# An antibody Fv against a Sphingobacterium transposase

The starting design was an antibody Fv lying across a loop-rich face of a PD-(D/E)XK nuclease family transposase from Sphingobacterium. All structures were modelled, and the effect of each substitution was inferred from those predictions rather than measured. Numbering runs sequentially along each chain.

Target: MKLHCVGSGGEVFLVELKLQNQDFFFDRAVSYTSRTISRLAKKGKEGNDYELPPIYFVAVLGFRLDISNREKHYYNGKIIDELDQEVLYPKLSYRLLLLPNFNKSKTELPTIMDQWMYLMKHLDEIEELPNYLDKRIFSRMFHPRVCF

Starting design: VH: EVKLHQSGAELVNPGASVKISCKAPGYDILYITIEWVKQRPGHGLEWIGEIIPYRGKTNYNEKFKDKATFTADTSSNTAYMQLSSLTSDDSAVYYCAKINYNYWGQGTTVTVSS VL: DIELTQSPSSMYASLGERVTITCKASQDISYNINWFQQKPGKSPKTLIYHAKNLQDGVPSRFSGSGSGQDYSLIISSLEFEDMGIYYCLQDVSLPLTFGGGTKLELK

The two are predicted to dock like this:
């Protein structure tokens, strides 16, 4: 399931829920976001605004990535300078939430992110959400403001 | 369908070593994790460990840390498991796998003779 | 190490029957359980990963359920091709550990 949402500050969220294994997932994600970013850069009818909004690719995965660390359930990937580890370009990030690696108990949820990952992982215990989740709840989880 | 190809059966003497290869056509071995699994009749399946070549990392089951050594050769696109100091308890079928993607090698039978 | 107690160790079932195989973990594994099928002379085949996710190409008569320490593999209507040995695997912590297996035979 893929969602394209716009925040009230013009932020673009490309949200993907992928519960089933997908071979080459990250390669496909980079391809998808690249095409979407190219389309956003062309939307200016004024023709001279090359500025991109902040862009967030957010994926909630039901599987582990081949090169992921089993101890990490959240990745915030950015364009950095390797030499000093500082953010080189702040307007593009890849946020990966790996449900298999999220193993906190109900009493260990200090952040909103922890609470939402727990909800997503324990849907059977909640019993009120249908299969493939209510899209309105998912949008509110990643978009505290309007998402279209 | 089998996406991993292993080397053939081995008949070896006690105390010897054996090296099992695992090829992953269609993948660059550098960017995948390979799991190694042992199966003996009557003992089910045992996880030996895994190799994560991009990170230069191996994770061994403590039971096998002095028995098994994992390597990966990116130039030949091949992962390896070496078993050392073989005994009759090492007679088994050994698998390489990408478990979460349903990719299992065909298995390599190692028989340690007396 | 996390132990998985798989039940039953073997069973007979008829075509069309609902079959349930259980796997109990020694501690909470938070849905980090996988299910495999192995036919004689063949490599294991992944059926279910992370408790409930059906692997691509696996028939929809297979499903997974459970939470906490208690998990199940369910075959809603047994078919002839479903005979073999079934294993569970936890992958919440290292070392990864398998259940003892369940041999499923035609009655």
């Amino acid at each position: 399931m893929k969602l394209h949402c716009v925040g009230s500050g013009g932020e673009v969220f490309l949200v993907e829920l992928k519960l089933q294994n997908q071979d080459f997932f990250f390669d496909r994600a980079v391809s998808y976001t690249s095409r979407t970013i190219s389309r956003l850069a062309k939307k200016g009818k004024e023709g001279n605004d090359y500025e991109l909004p902040p862009i967030y690719f957010v994926a909630v995965l039901g599987f582990r990535l081949d090169i992921s660390n089993r101890e990490k359930h959240y990745y915030n990937g950015k364009i950095i300078d390797e030499l000093d580890q500082e953010v080189l370009y702040p307007k593009l990030s890849y946020r990966l939430l790996l449900l298999p690696n999220f193993n906190k108990s109900k009493t260990e949820l200090p952040t909103i992110m922890d609470q939402w990952m727990y909800l997503m992982k324990h849907l059977d215990e909640i019993e009120e959400l249908p299969n493939y989740l209510d899209k309105r709840i998912f949008s509110r989880m990643f978009h505290p403001r309007v998402c279209f | 369908e089998v996406k991993l190809h292993q080397s053939g059966a081995e008949l070896v003497n006690p105390g010897a070593s054996v090296k099992i290869s695992c090829k992953a056509p269609g993948y660059d071995i550098l960017y995948i994790t390979i799991e190694w699994v042992k199966q003996r009749p009557g003992h089910g399946l045992e996880w030996i460990g895994e190799i994560i070549p991009y990170r230069g990392k191996t994770n061994y089951n403590e039971k096998f840390k002095d028995k098994a050594t994992f390597t990966a050769d990116t130039s030949s696109n091949t992962a390896y498991m070496q078993l050392s100091s073989l005994t009759s308890d090492d007679s088994a079928v050994y698998y390489c796998a990408k478990i979460n993607y349903n990719y299992w090698g065909q298995g390599t039978t190692v028989t340690v003779s007396s | 190490d996390i132990e998985l107690t798989q039940s039953p160790s073997s069973m007979y079932a008829s075509l069309g029957e609902r079959v349930t195989i259980t796997c109990k973990a020694s501690q909470d594994i938070s849905y980090n359980i996988n299910w495999f099928q192995q036919k004689p002379g063949k490599s294991p085949k992944t059926l279910i990963y992370h408790a409930k996710n059906l692997q691509d190409g696996v028939p929809s008569r297979f499903s997974g359920s459970g939470s906490g320490q208690d998990y199940s593999l369910i075959i809603s209507s047994l078919e002839f091709e479903d005979m073999g040995i079934y294993y569970c695997l936890q992958d919440v912590s290292l070392p990864l550990t398998f259940g003892g297996g369940t041999k499923l035979e035609l009655k």

The heavy chain covered target Asp23, Phe24 and the loop from Asp66 to Arg70. The light chain met target Leu19 to Asn21, Arg64, Pro100, Asn103 and the helix around Lys121.

## The heavy-chain loops CDR-H1 and CDR-H2

Step 1 changed heavy-chain Arg55 to Ser, and the predicted verdict was strongly destabilizing for binding. Arginine had hydrogen-bonded to the backbone of target Ile67, probably beyond serine's reach. The variant could not be placed reliably, so the cause remained uncertain.

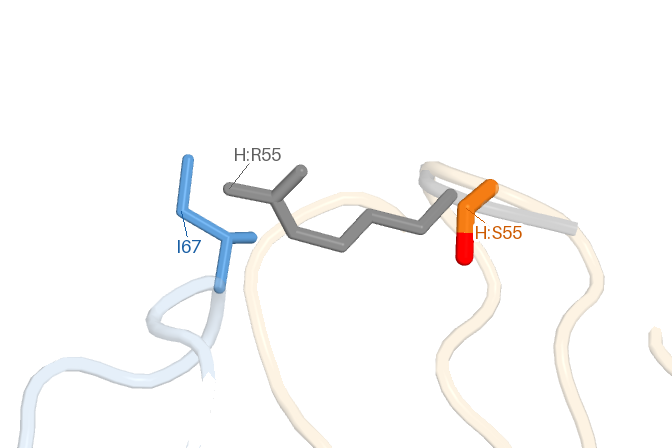
Heavy-chain Arg55 (old, gray) to Ser (new, orange), overlaid on the earlier pose beside target Ile67 (blue). Here and below, any dashes link polar atoms that lie close in one sampled model; the text counts only contacts that most of the models share.

Step 2 changed heavy-chain Tyr27 to Phe and Ile52 to Gln, and the predicted outcome for target engagement was an improvement. Phe27 kept the packing against target Phe24 but gave up tyrosine's contacts with Asp23. Gln52 hydrogen-bonded to the target backbone at Asp66 and Ser68, which isoleucine's side chain cannot do. Either could have helped, and the pair became the best design so far.

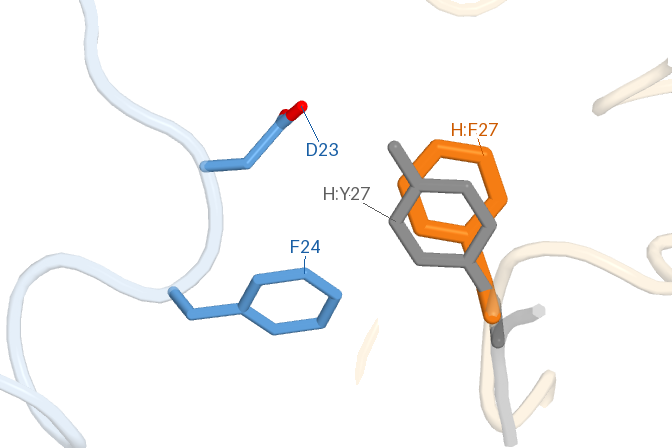
Heavy-chain Tyr27 to Phe, with target Asp23 and Phe24.

## Where the two chains share the target

Step 3 changed heavy-chain Ile32 to Asn and Arg55 to Tyr, plus light-chain Asn32 to Trp. The predicted consequence was greatly weakened binding, with no dependable pose. Heavy-chain Ile32 had rested against target Asp66, while Arg55 had only grazed the target. Light-chain Asn32 had hydrogen-bonded to target Asn103 and the Pro100 backbone, where tryptophan may have been too bulky.

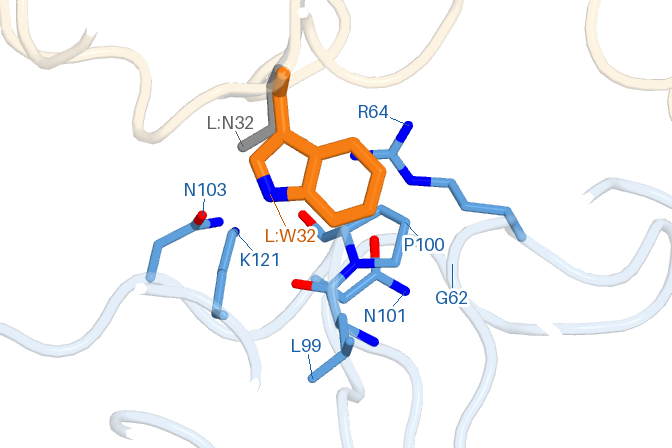
Light-chain Asn32 to Trp, overlaid on the earlier pose near target Pro100 and Asn103.

Carrying light-chain Asn53 to Trp and Asp91 to Gln, the step 4 binder was predicted to bind less well than the best design so far. Trp53 packed against target Leu19 and Gly62, replacing a hydrogen bond to the Leu19 backbone. Neutral Gln91 kept its backbone hydrogen bond to target Arg64 but lost the salt bridge. Light-chain Asn32 and His50 also lost contacts with target Pro100, suggesting a wider disturbance.

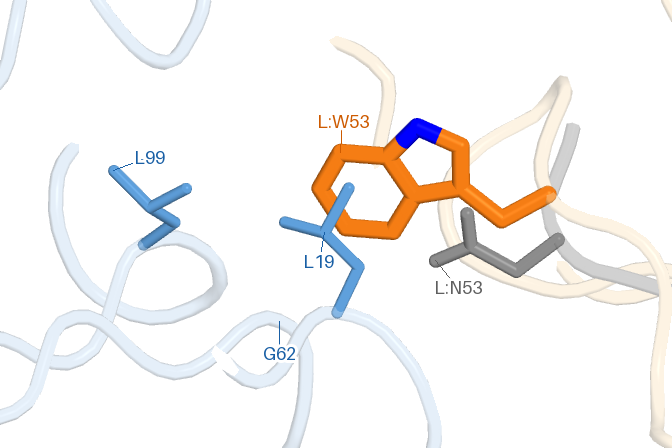
Light-chain Asn53 to Trp, with target Leu19, Gly62 and Leu99.

Step 5 changed heavy-chain Tyr101 to Lys, with light-chain Asn32 to Arg and Lys52 to His. Predicted binding was severely destabilized, and the pose was uncertain. Tyr101 had contacted target Asn21 and the Arg64 backbone, and Lys52 had paired with target Asp124. Besides risking those contacts, the substitutions brought positive charge near target Arg64, where repulsion was plausible.

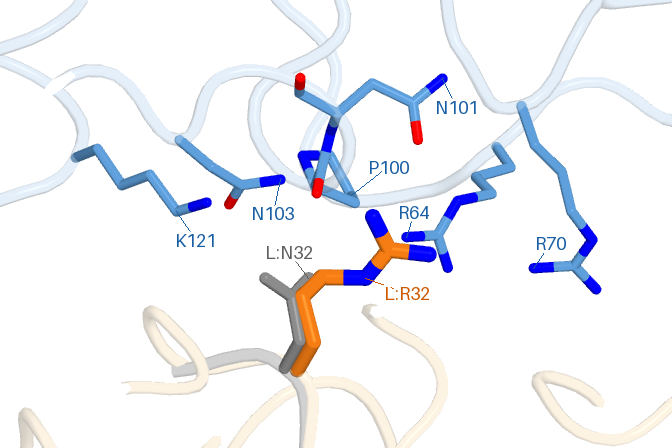
Light-chain Asn32 to Arg, overlaid on the earlier pose near target Arg64, Pro100 and Asn103.

## The heavy chain around target Asp66 and Arg70

In step 6, heavy-chain Tyr31 to Lys, Lys98 to Leu and Asn100 to Leu brought a large predicted loss of engagement. Tyr31 had lain against target Ile67, and the Asn100 backbone had bonded to target Asn21. Leucine could not reproduce the salt bridge from Lys98 to target Asp66, a likely cost, although no trustworthy pose emerged to check it.

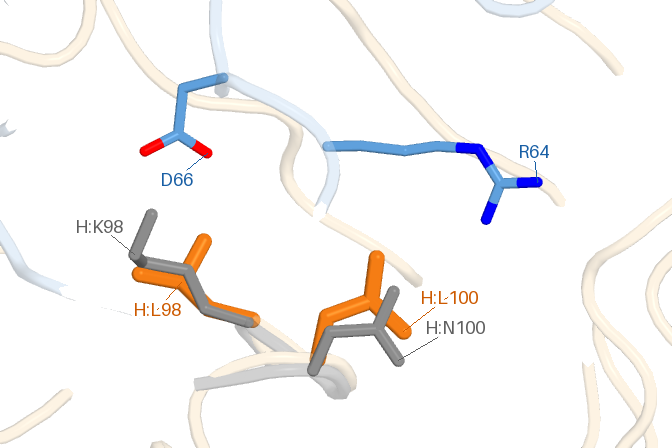
Heavy-chain Asn100 to Leu and Lys98 to Leu, overlaid on the earlier pose with target Arg64 and Asp66.

Step 7 changed heavy-chain Thr33 to Ser and Glu50 to Asn, and modelled binding weakened sharply, again without a reliable placement. Thr33 had hydrogen-bonded to target Asp66, and Glu50 had formed a salt bridge with target Arg70. Since serine retains a hydroxyl, the missing charge was the likelier explanation, but neither substitution was tested alone.

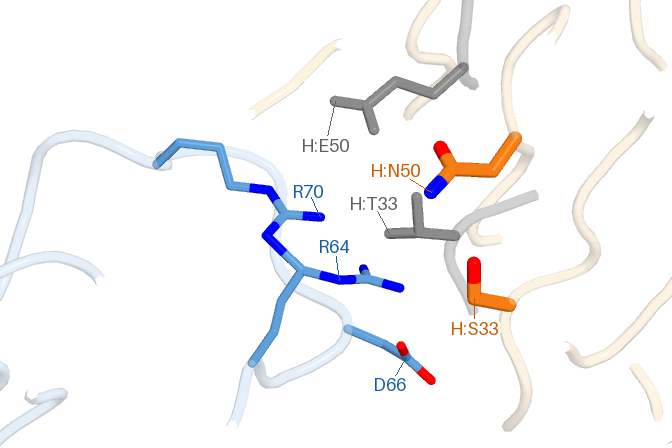
Heavy-chain Thr33 to Ser and Glu50 to Asn, with target Arg64, Asp66 and Arg70.

With heavy-chain Ile99 to Leu in step 8, the binder was improved in predicted binding and became the best design so far. Isoleucine had made no consistent contact, whereas leucine packed against target Asp66. Heavy-chain Asn100 gained a hydrogen bond to the target Arg64 backbone, and Asn102 one to target Asp23, although Thr33 and Gln52 each lost a bond to Asp66. Moving the side-chain branch outward may have let CDR-H3 settle more closely.

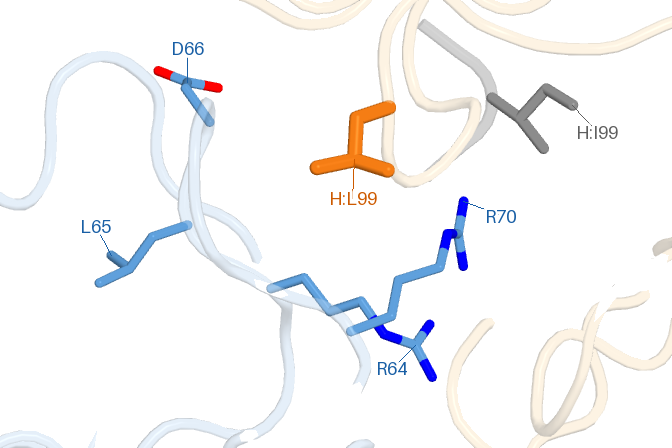
Heavy-chain Ile99 to Leu near target Arg64 and Asp66, with the old binder overlaid on the new pose.

## The light-chain loops and their heavy-chain partners

Step 9 changed heavy-chain Phe27 to Tyr and Gln52 to Pro, plus light-chain Tyr31 to Asp. The prediction was strongly destabilizing for binding and offered no secure pose. Phe27 had packed against target Phe24, and proline could not supply Gln52's hydrogen bond to the target Ser68 backbone. Light-chain Tyr31 had contacted target Lys121, His122 and Glu125, and Glu125 might have repelled aspartate.

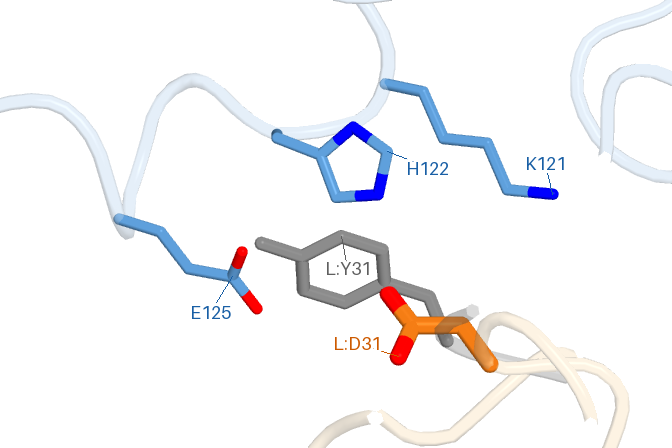
Light-chain Tyr31 to Asp, with target Lys121, His122 and Glu125.

Step 10 combined heavy-chain Lys57 to Arg with light-chain His50 to Leu and Asn53 to Thr, and predicted engagement improved. Leu50 packed against target Gly62 and Pro100, where histidine had met Leu99 and Pro100, a patch plausibly suited to a nonpolar side chain. Thr53 rested against target Gln20, where asparagine had only brushed Leu19 and Gly62, and the light-chain Leu54 backbone gained a bond to Gln20. Arg57 made only marginal contact. The substitutions shared the credit, and this became the best design so far.

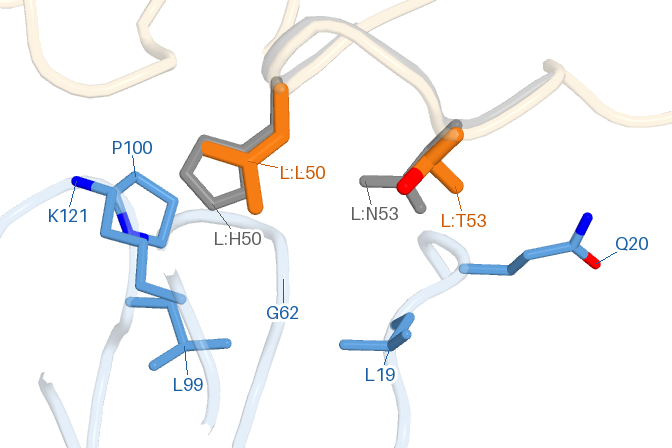
Light-chain His50 to Leu and Asn53 to Thr, with target Gln20, Gly62 and Pro100.

Step 11 changed light-chain Tyr31 to Leu, and predicted binding was preserved. Leucine still packed against target Lys121 and His122 but lost the hydrogen bond to Glu125, which therefore seemed dispensable. Tyrosine was retained.

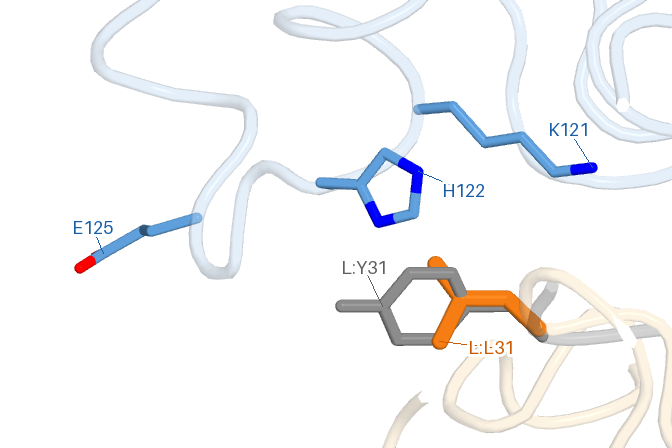
Light-chain Tyr31 to Leu, with target Lys121, His122 and Glu125.

## CDR-H1 and the light-chain rim

Carrying heavy-chain Phe27 to Tyr alone, the step 12 binder was impaired in predicted binding. Tyrosine regained its hydrogen bond to target Asp23, but heavy-chain Asn102 lost its own, and Leu99 no longer packed against target Asp66. The hydroxyl may have shifted the heavy chain's seating, so an added hydrogen bond was no guarantee of a gain.

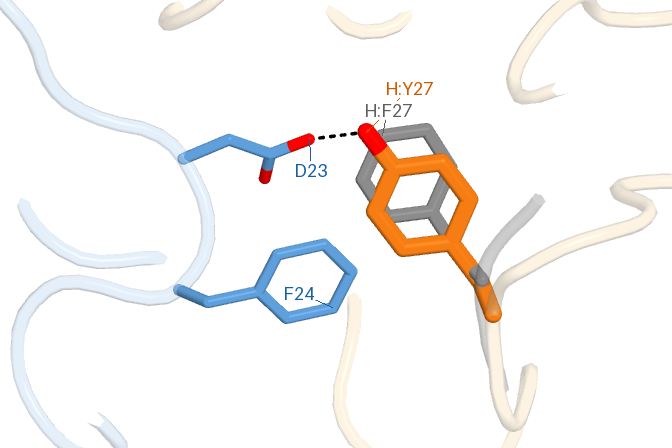
Heavy-chain Phe27 to Tyr, with target Asp23 and Phe24.

Step 13 changed heavy-chain Tyr31 to Phe and light-chain Leu54 to Glu, and the predicted verdict was neutral. Either ring only skimmed target Asp66 and Ile67. Light-chain position 54 bonded to target Gln20 through its backbone, which glutamate could do equally well. Neither substitution was kept.

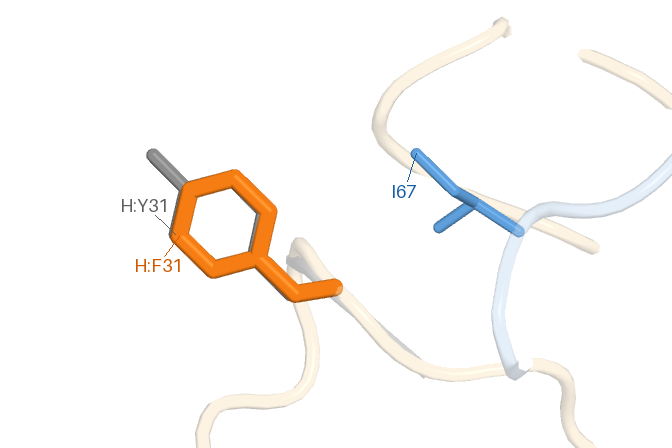
Heavy-chain Tyr31 to Phe, with target Ile67.

In step 14, heavy-chain Tyr31 to Leu made no appreciable change to predicted engagement and was not adopted. Leucine stayed at the fringe of target Asp66 and Ile67, suggesting that a ring was unnecessary.

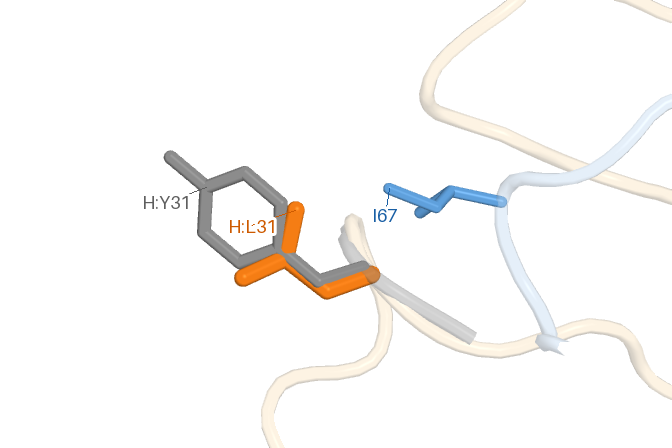
Heavy-chain Tyr31 to Leu, with target Ile67.

Step 15 changed heavy-chain Tyr31 to Arg, which preserved modelled binding and was also set aside. Despite its charge, arginine formed no salt bridge with target Asp66 and remained as peripheral as tyrosine.

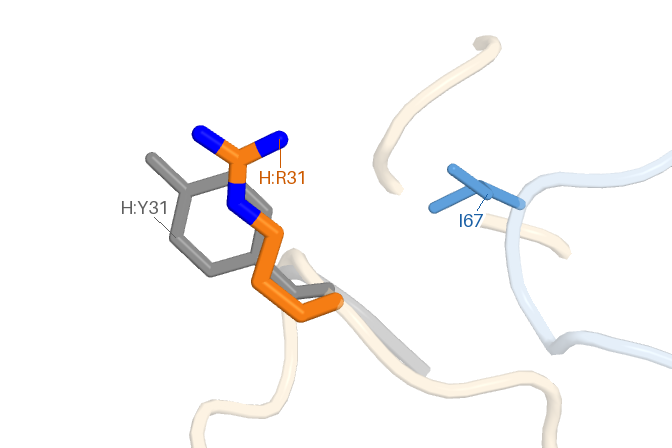
Heavy-chain Tyr31 to Arg, with target Ile67.

Carrying light-chain Tyr31 to Gln, Leu50 to Asn and Asp91 to Ser, the step 16 binder was about unchanged in predicted binding and was not carried forward. Gln31 kept contact with target Lys121 and Glu125, and Asn50 traded packing for a hydrogen bond to the target Gly62 backbone. Ser91 replaced the salt bridge to target Arg64 with a hydrogen bond, so that charge was not essential in this combination.

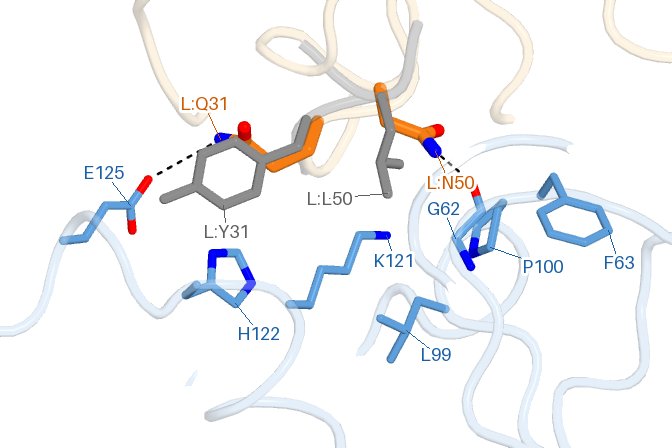
Light-chain Tyr31 to Gln and Leu50 to Asn, with target Gly62, Pro100, Lys121 and Glu125.

Step 17 changed heavy-chain Gly26 to Thr, and the prediction was strongly destabilizing for binding. A faint contact with target Phe24 disappeared, as did the bond from heavy-chain Asn102 to target Asp23. That bond had also vanished in neutral variants, so the contacts did not explain the drop. The loop may have needed a backbone shape that glycine adopts easily.

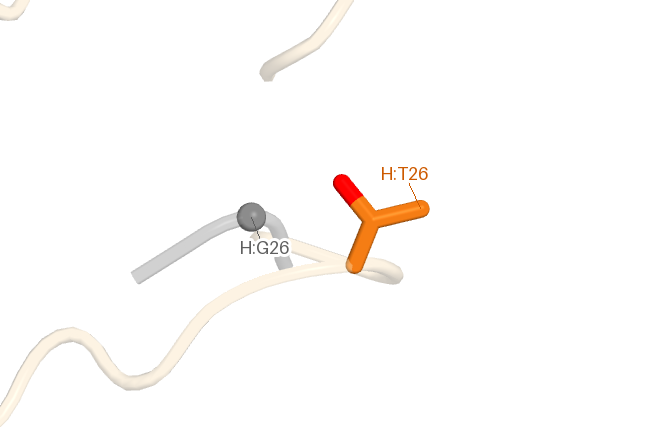
Heavy-chain Gly26 to Thr, with no target residue close enough to draw.

## The interface as a whole

The best design overall came from step 10. It carried heavy-chain Tyr27 to Phe, Ile52 to Gln, Lys57 to Arg and Ile99 to Leu, with light-chain His50 to Leu and Asn53 to Thr. Its predicted binding was far better than the start's, although the modelled interface was only moderately certain.

Final design: VH: EVKLHQSGAELVNPGASVKISCKAPGFDILYITIEWVKQRPGHGLEWIGEIQPYRGRTNYNEKFKDKATFTADTSSNTAYMQLSSLTSDDSAVYYCAKLNYNYWGQGTTVTVSS VL: DIELTQSPSSMYASLGERVTITCKASQDISYNINWFQQKPGKSPKTLIYLAKTLQDGVPSRFSGSGSGQDYSLIISSLEFEDMGIYYCLQDVSLPLTFGGGTKLELK

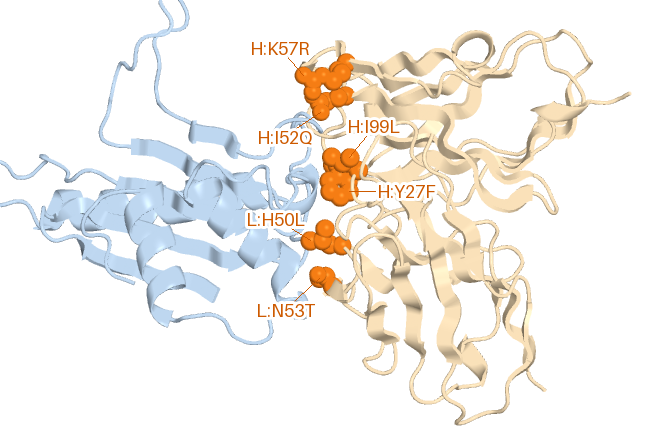
The final complex, with the target pale blue, the binder pale orange and the substituted side chains as orange spheres.

The predictions favored a heavy chain fitted closely to the target's Arg64 to Arg70 loop, with Leu99 against Asp66 and Gln52 and Arg55 bonding to its backbone. Lys98 countered target Asp66, and Glu35 and Glu50 countered Arg70, although these charges were never tested singly. Beside target Phe24, heavy-chain position 27 did better as phenylalanine than as tyrosine, while heavy-chain position 31 accepted varied side chains.

On the light chain, the predictions favored a compact polar Asn32 near target Pro100 and Asn103, modestly sized residues at 50 and 53, and a side chain at 91 able to bond with target Arg64. They argued against replacing heavy-chain Gly26 with threonine or Arg55 with serine. On the weaker evidence of combined substitutions, they also argued against removing the charge of heavy-chain Glu50 or Lys98, and against bulky residues at light-chain positions 32 and 53.